The target was a bacterial protein containing a thioredoxin-like fold, and the sequence used may represent a single domain of it.

Target sequence: MKIEVLGSGCPRCHTLEKNARQAVQLLGLNAEVEHVTNLQHSIKRMQEVRAMSTPALVVDGKLVLQGKVPSATELVQLLASEVATQQG

Its site, made mostly of helices and loops, faced an antibody Fv.

Starting Fv: VH: QVQLQQSGPRLVRPSQTLSLTCAISGDSVSNGLNIWSWIRQSPSRGLEWLGRTLVGENIRNDYAVSVKSRITVNPDTSRNQFTLQLNSVTPEDTALYYCARSDLLKDGNAFDYWGQGTLVTVSS VL: QSALTQPASVSGSPGQSITISCTGTSSDIGQYDGVSWYQQHPDKAPKVLLYDVSERPSGVSSRFSGSKSGNTASLTISGLQAEDQADYHCSSLASNNEIVFGGGTKLTVL

This is the structural model for those sequences.
């Protein structure tokens, strides 16, 4: 599982990264979390996934949220739902 | 300093196409970061977002569902401007039309610069 | 009908504080932090006051503040001044990537 955090590198983007790493650990997921900090790359990735607001969370190439910073607990629910969908 | 200067006809007959131009100075329509929108304002509907263009490696346009079948927004990088075309207009398209800029990465897509506004009347 | 609901008018006296509400749904204000407020004087284009619920652009007075709870965002103007008499609009990102606006609130300073 590959998780990307997209944005401008602002405090909200770093908070989303932190909360996502906590959710991955709480679920015991084998996932790589990357916070994209290069502005040109972040712009390109946002356009590719059709995100219109920051911060954005991308899971295996799918835009799963944008424009908010959920708590780690809320992200646990979100990521658990993504895992359940993949397992059938 | 970024400035948006609007131009276009102020009277359009029903069933014709409304065409407006927004010329940009102090910024580039194609910088890949900024989003260029058309917004209109009428007493009965207030402010209404119509659509946008984002010019990066590719052009991405998005349109409000209410006008999606009739609207086109076109960037013109050689003239540093973008246009609105709204087909098959009716008197209900009578409004004050604005162009506006927002930022893909910050400001919550808030519109930080606006054109001066163009009042367009749709009437026989 | 506007996607977001604002009171049609509010009034206050100089020096007082007033609050303007903006109520949406779980598909816009309830889902996204991208809530903005605009001030519009007669015959002028709107001017952004706040973005991301509570962030002020450079040059905007700290008398303007914002908050959000559930599906309702609020603009508070403290130390009300005559020049604050204007129309105020809220906006939000919506789940289809559209931008939605409130119907506007006319603020009268008495």
């Amino acid at each position: 599982m590959k998780i990307e955090v997209l944005g401008s590198g602002c405090p909200r983007c770093h908070t989303l990264e932190k909360n996502a790493r906590q959710a991955v650990q709480l679920l015991g997921l084998n996932a790589e979390v990357e916070h994209v900090t290069n502005l040109q790359h972040s712009i390109k990735r946002m356009q590719e996934v059709r995100a219109m607001s920051t911060p954005a969370l991308v899971v295996d190439g799918k835009l799963v949220l944008q424009g908010k910073v959920p708590s780690a607990t809320e992200l646990v629910q979100l990521l658990a739902s993504e895992v359940a969908t993949q397992q059938g | 300093q970024v400035q948006l200067q609007q131009s276009g006809p102020r009277l359009v007959r029903p069933s014709q196409t409304l065409s407006l131009t927004c010329a940009i100075s102090g910024d580039s329509v194609s910088n890949g970061l900024n989003i260029w929108s058309w917004i209109r304002q009428s007493p009965s509907r207030g402010l209404e977002w119509l659509g946008r263009t984002l010019v990066g490696e590719n052009i991405r346009n998005d349109y409000a569902v209410s006008v999606k079948s009739r609207i086109t927004v076109n960037p013109d990088t050689s003239r540093n401007q973008f246009t609105l075309q709204l087909n098959s207009v009716t008197p209900e398209d009578t409004a004050l039309y604005y162009c506006a800029r927002s930022d893909l990465l910050k400001d919550g897509n808030a519109f930080d610069y606006w054109g001066q506004g163009t009042l367009v009347t749709v009437s026989s | 009908q506007s996607a977001l609901t604002q009171p049609a008018s509010v009034s206050g006296s100089p020096g007082q504080s007033i609050t303007i509400s903006c109520t949406g749904t779980s598909s816009d204000i309830g889902q996204y932090d991208g809530v903005s407020w605009y001030q519009q004087h007669p015959d002028k284009a709107p001017k952004v006051l706040l973005y991301d619920v509570s962030e002020r652009p450079s040059g905007v007075s700290s008398r303007f503040s914002g908050s959000k709870s559930g599906n309702t965002a609020s603009l508070t103007i403290s130390g009300l001044q005559a020049e604050d008499q204007a129309d105020y609009h809220c906006s939000s990102l919506a789940s289809n990537n559209e931008i939605v606006f409130g119907g506007g609130t006319k603020l009268t300073v008495l």

Residues are numbered sequentially along each chain, not by an antibody convention. The site presented nonpolar Leu39, Ile43, Met46 and Met52, polar Gln47, Ser53 and Gln66, and basic Arg12, Lys44, Arg50 and Lys68. All structures and outcomes were computed, not measured by experiment. Each mutant was made from the current lead, initially the starting Fv, and compared with it.

## Heavy-chain Leu105Asn

Relative to the current lead, predicted binding deteriorated with heavy-chain Leu105Asn. This CDR-H3 leucine had rested against target Gly7, Leu39, Ile43 and Met46, while its backbone hydrogen-bonded to Thr54. The mutant could not be placed reliably, but a polar amide probably made a poor partner for so nonpolar a patch. Leucine was retained.

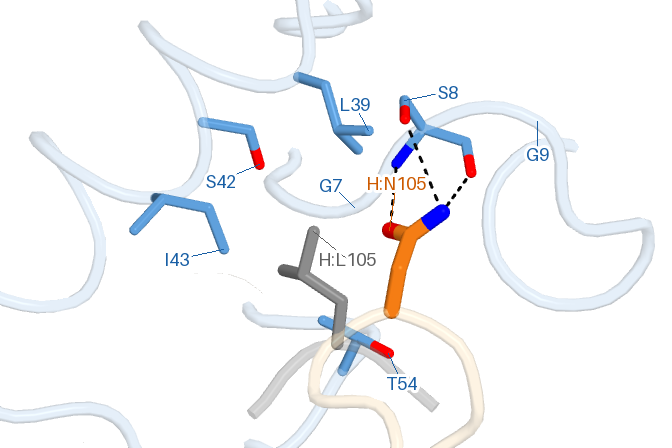
Heavy-chain Leu105Asn, with the old side chain in gray, the new one in orange, and target residues including Leu39, Ile43 and Thr54 in blue. Throughout, dashed lines are the polar contacts of just the one model drawn; the text counts only contacts that most of the models share.

## Heavy-chain Leu104Phe

With heavy-chain Leu104Phe installed, the Fv was predicted to be an equivalent binder. Leucine at this CDR-H3 position touched both Met46 and Met52 of the target, whereas phenylalanine touched only Met46. The methionine surface apparently accepted either hydrophobic side chain, and the substitution was not adopted.

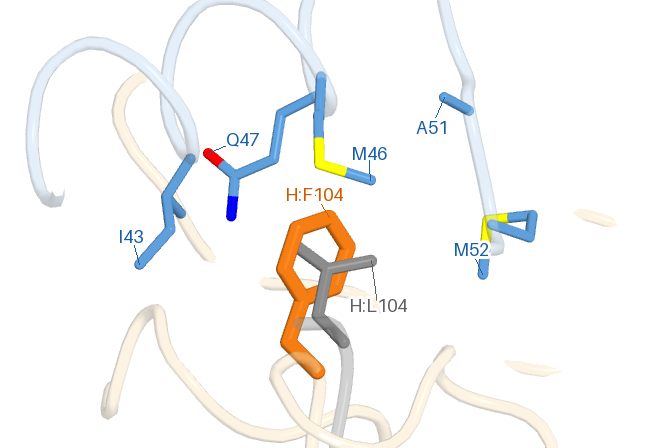
Heavy-chain Leu104Phe beside target Ile43, Met46 and Met52.

## Light-chain Leu93Val

The affinity of the light-chain Leu93Val mutant was estimated to be far below that of the current lead. The CDR-L3 leucine had only grazed target Ser53 and Gln66, and no dependable model of the mutant complex emerged. Such slight contacts did not explain so large a loss. Leucine stayed.

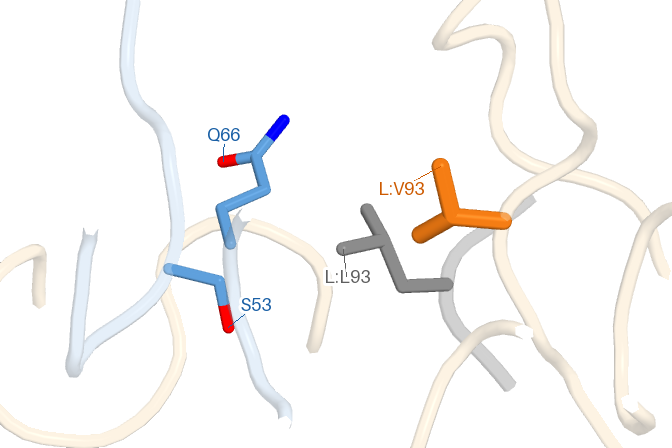
Light-chain Leu93Val with target Ser53 and Gln66.

## Heavy-chain Arg60Tyr

After heavy-chain Arg60Tyr, modelled binding improved greatly. The CDR-H2 arginine had lain against target Arg50 and Met52 and hydrogen-bonded to the Arg50 backbone, but in doing so it brought two positive charges together. Tyrosine settled against target Gln47 and Arg50 with a neutral ring. Relief of repulsion probably outweighed the lost hydrogen bond, and this mutant became the current lead.

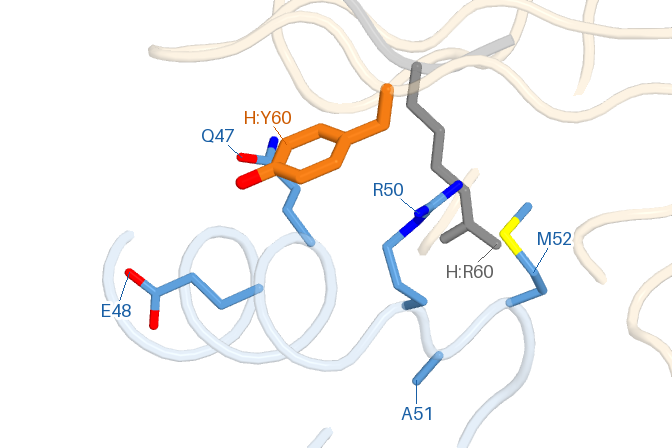
Heavy-chain Arg60Tyr near target Gln47, Arg50 and Met52.

## Heavy-chain Glu57Gln

When heavy-chain Glu57Gln was introduced, the computed verdict was essentially no change in binding. In the current lead, this CDR-H2 glutamate formed a salt bridge with target Lys44. Glutamine gave that up and merely brushed target Gln47, while light-chain Leu93 gained contact with target Gln66. The salt bridge thus appeared dispensable or readily offset. Glutamate was kept.

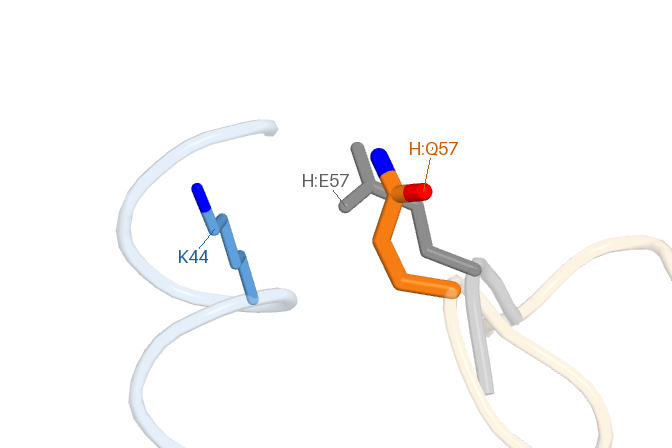
Heavy-chain Glu57Gln with target Lys44.

## Light-chain Asp33Asn

For light-chain Asp33Asn, predicted binding fell relative to the current lead. The CDR-L1 aspartate had formed a salt bridge with target Arg12 and a main-chain hydrogen bond with the backbone of Gly67. Asparagine, similar in shape but neutral, made only marginal contact with either. The charge therefore seemed to matter here, perhaps also by holding the backbones together, and aspartate was retained.

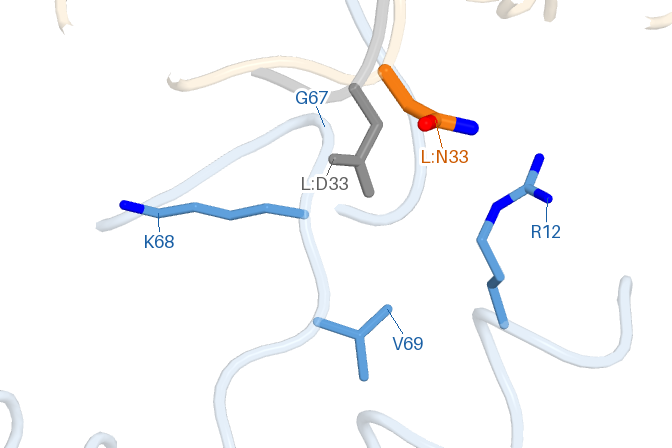
Light-chain Asp33Asn beside target Arg12, Gly67 and Lys68.

## Heavy-chain Tyr60Asn

Carrying heavy-chain Tyr60Asn, the Fv was expected to bind about as well as the current lead. Where tyrosine had leaned on target Gln47 and Arg50, asparagine hydrogen-bonded to the Gln47 backbone and to Arg50, against which it also lay. That two such different neutral residues served equally suggested that the earlier gain came chiefly from removing the positive charge. Tyrosine remained.

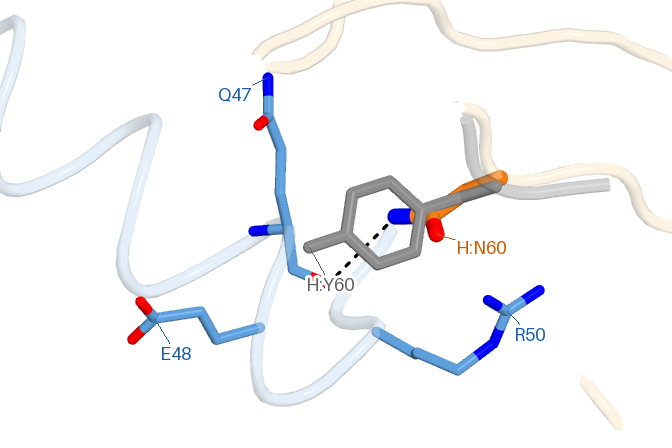
Heavy-chain Tyr60Asn with target Gln47, Glu48 and Arg50.

## Heavy-chain Asp107Gly + light-chain Gly34Ser

The affinity of the heavy-chain Asp107Gly + light-chain Gly34Ser mutant was estimated to exceed that of the current lead. Neither original residue had made lasting contact with the target. The new CDR-H3 glycine lightly touched target Met52 and Ser53, and the new CDR-L1 serine just reached Ser53. A closer fit around this target loop was possible, but the faint contacts did not establish a cause, and neither substitution could be credited alone. Both were carried forward in the new lead.

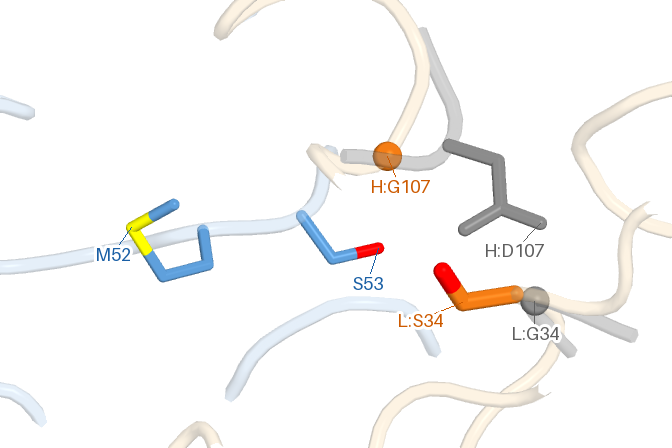
Heavy-chain Asp107Gly + light-chain Gly34Ser near target Met52 and Ser53.

## Heavy-chain Gly56His + Gly108Gln

Following heavy-chain Gly56His + Gly108Gln, modelled binding deteriorated sharply. The glycines, in CDR-H2 and CDR-H3, had skimmed target Gln47 and Met52 respectively, and the mutant had no well-defined placement. Glycine needs little room and permits unusual backbone angles, so crowding or loop strain at either position was plausible. The pair was set aside.

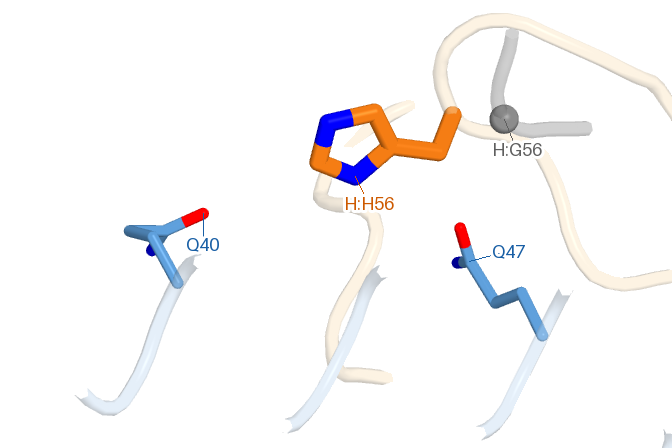
Heavy-chain Gly56His with target Gln40 and Gln47.

## Light-chain Gly30Glu + Ser34Tyr

On introduction of light-chain Gly30Glu + Ser34Tyr, the prediction was severely impaired binding. These CDR-L1 positions had made glancing contact with target Lys68 and Ser53 respectively, and the mutant complex was too uncertain to interpret. A glutamate near lysine might have been attractive, but any such benefit was evidently outweighed, perhaps by the bulk of tyrosine or the loss of glycine flexibility. Neither substitution was kept.

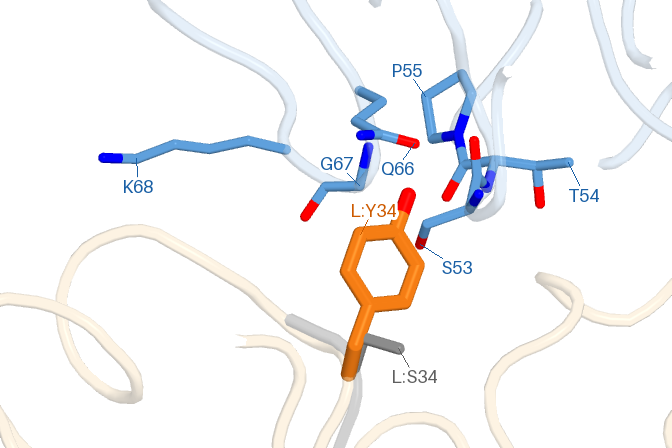
Light-chain Ser34Tyr, superposed on the earlier design's pose, near target Ser53, Gln66 and Lys68.

## Light-chain Tyr32Phe + Asp33Ser

Against the current lead, predicted binding dropped steeply for light-chain Tyr32Phe + Asp33Ser. In CDR-L1, tyrosine had rested on target Gln66, whereas phenylalanine lay against Lys68 and Val69. Serine scarcely reached target Arg12, losing both the salt bridge and the backbone bond to Gly67.

The whole Fv also shifted. Heavy-chain Leu104 and Gly107 gained backbone hydrogen bonds to target Thr54, and heavy-chain Leu105 met target Ser8. However, heavy-chain Gly32 lost its hydrogen bond to target Gln47, and heavy-chain Glu57 and Asp62 lost their salt bridges to Lys44 and Arg50. The original pair, which was retained, apparently helped orient both chains.

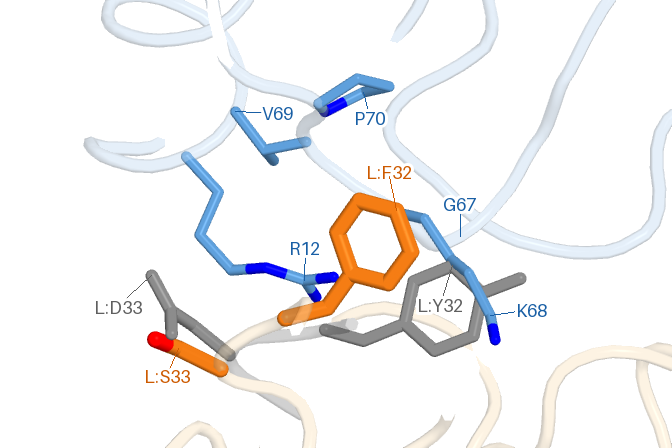
Light-chain Tyr32Phe + Asp33Ser, with the old binder superposed on the new pose, near target Arg12, Lys68 and Val69.

## Heavy-chain Glu57Tyr

With heavy-chain Glu57Tyr in place, the Fv was predicted to be a comparable binder. The salt bridge to target Lys44 gave way to packing against that lysine and a backbone hydrogen bond to target Gln47. Like glutamine, tyrosine suggested that this position needed no negative charge. The current lead was unchanged.

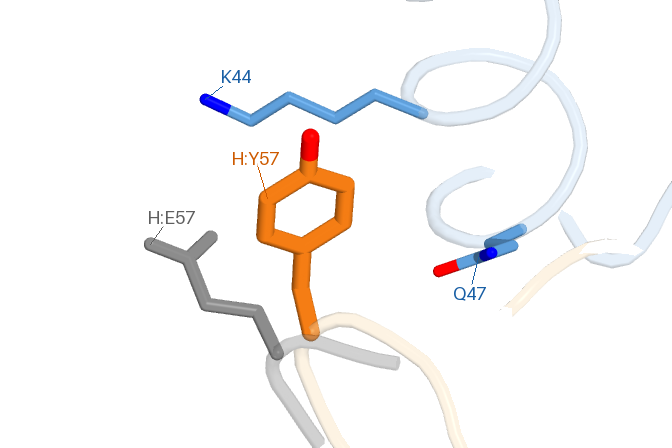
Heavy-chain Glu57Tyr beside target Lys44 and Gln47.

## Heavy-chain Gly32Ser + light-chain Asn97Thr

The estimated affinity of the heavy-chain Gly32Ser + light-chain Asn97Thr mutant was much lower than that of the current lead. The CDR-H1 glycine had hydrogen-bonded through its backbone to target Gln47, while serine only brushed Ile43 and Gln47. The CDR-L3 asparagine had lain against target Met52 and hydrogen-bonded to Gln66 and the Arg50 backbone, whereas threonine held no persistent contact. Either loss could have contributed, and the pair was not adopted.

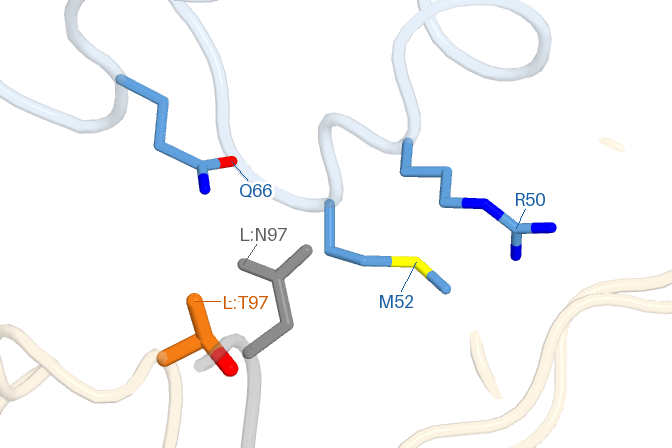
Light-chain Asn97Thr with target Arg50, Met52 and Gln66.

## Heavy-chain Asn61Tyr + Gly107Leu

Computed binding weakened after heavy-chain Asn61Tyr + Gly107Leu. In CDR-H2, tyrosine turned a faint contact with target Arg50 into a backbone hydrogen bond. Leucine, however, lost glycine's light contacts with target Met52 and Ser53, and heavy-chain Ile35 also parted from Met52. A looser fit around the methionine may have cost more than the new bond supplied, though the two effects were not separated. The current lead stood.

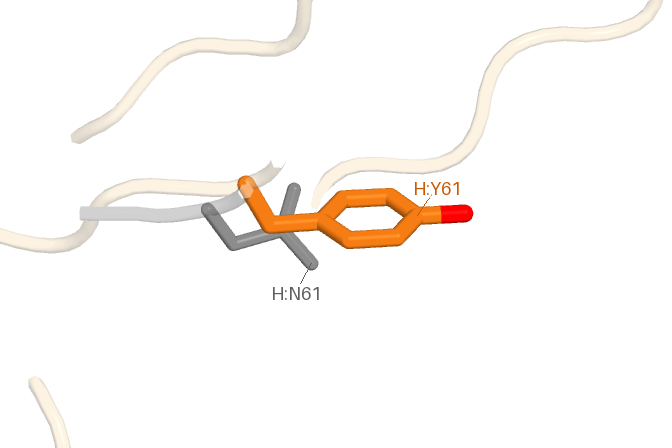
Heavy-chain Asn61Tyr, with no target residue near enough to be drawn.

## Light-chain Asn97Thr

When light-chain Asn97Thr was introduced alone, the computed verdict was a large impairment of binding. The hydrogen bonds to target Arg50 and Gln66 and the contact with Met52 again disappeared. Threonine is polar, but its short, branched side chain presumably could not bridge these partners as the amide did. This substitution sufficed for a large loss without heavy-chain Gly32Ser, whose own effect remained unknown. Asparagine stayed.

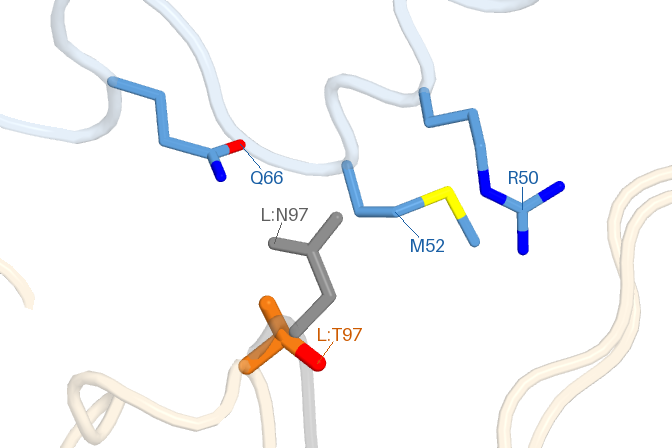
Light-chain Asn97Thr beside target Arg50, Met52 and Gln66.

## Heavy-chain Asn61Asp + Gly108Trp

For heavy-chain Asn61Asp + Gly108Trp, predicted binding deteriorated greatly relative to the current lead. Both positions had previously made only slight contact. Aspartate now hydrogen-bonded through its backbone to target Arg50, and tryptophan lay on target Met52, with a hydrogen bond between their backbones. Meanwhile heavy-chain Ile35 and Leu104 both lost Met52, the latter gaining target Ile43. The large indole may have displaced better-fitting partners, although it was not tested alone. The pair was set aside.

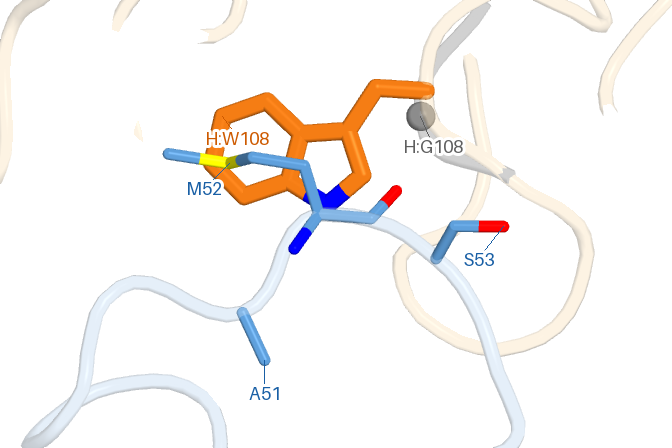
Heavy-chain Gly108Trp near target Ala51, Met52 and Ser53.

## Light-chain Leu93Tyr

With light-chain Leu93Tyr installed, the Fv was predicted to be a far inferior binder. Leucine had only skirted target Met52, Ser53 and Gln66. Tyrosine pressed against Met52 and Ser53 and hydrogen-bonded to the Met52 backbone, while heavy-chain Leu105 gained target Ser8. These added contacts did not account for the loss. Since the smaller valine had also fared badly, the size and shape of leucine may have supported the surrounding antibody loops. It was retained.

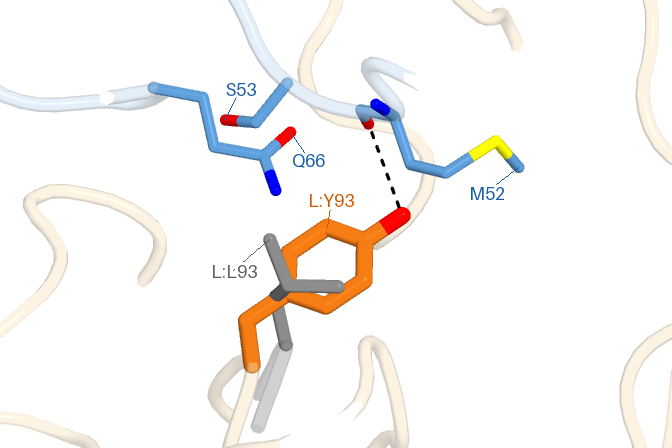
Light-chain Leu93Tyr with target Met52, Ser53 and Gln66.

## The final design and the preferences of the site

The best design overall combined heavy-chain Arg60Tyr + Asp107Gly with light-chain Gly34Ser. It was predicted to bind far better than the starting Fv, and its interface was modelled with confidence.

Final Fv: VH: QVQLQQSGPRLVRPSQTLSLTCAISGDSVSNGLNIWSWIRQSPSRGLEWLGRTLVGENIYNDYAVSVKSRITVNPDTSRNQFTLQLNSVTPEDTALYYCARSDLLKGGNAFDYWGQGTLVTVSS VL: QSALTQPASVSGSPGQSITISCTGTSSDIGQYDSVSWYQQHPDKAPKVLLYDVSERPSGVSSRFSGSKSGNTASLTISGLQAEDQADYHCSSLASNNEIVFGGGTKLTVL

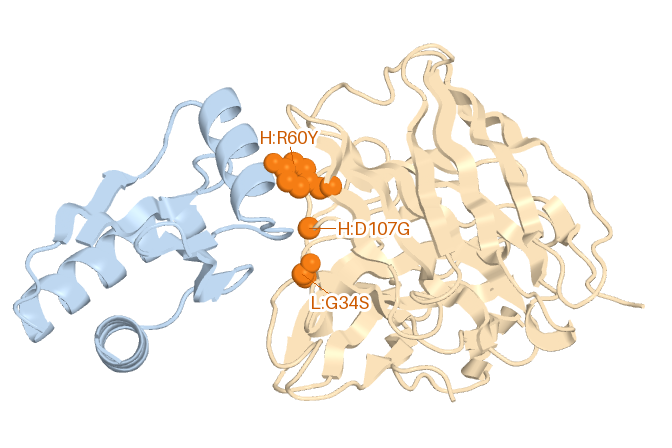
The final complex, with the target in pale blue, the binder in pale orange, and heavy-chain Arg60Tyr + Asp107Gly and light-chain Gly34Ser as orange spheres.

The predictions favored hydrophobic side chains over the target's nonpolar surface: leucine at heavy-chain 105 against Leu39 and Ile43, and leucine or phenylalanine at heavy-chain 104 against Met46. They also favored designs that preserved the fit around target Met52, provided by heavy-chain Ile35, Arg52 and Leu104 and light-chain Asn97. The best-supported polar requirements were the amide of light-chain Asn97, bridging target Arg50 and Gln66, and the carboxylate of light-chain Asp33, paired with target Arg12. Heavy-chain 60 did best with neutral tyrosine or asparagine, whereas heavy-chain 57 accepted glutamate, glutamine or tyrosine alike.

Small residues were favored at heavy-chain 56, 107 and 108 and light-chain 30 and 34, although that evidence came only from paired substitutions. The predictions argued against a positive charge at heavy-chain 60 beside target Arg50, against shrinking or enlarging light-chain Leu93, and against added bulk around target Met52 and Ser53, even where it created new contacts.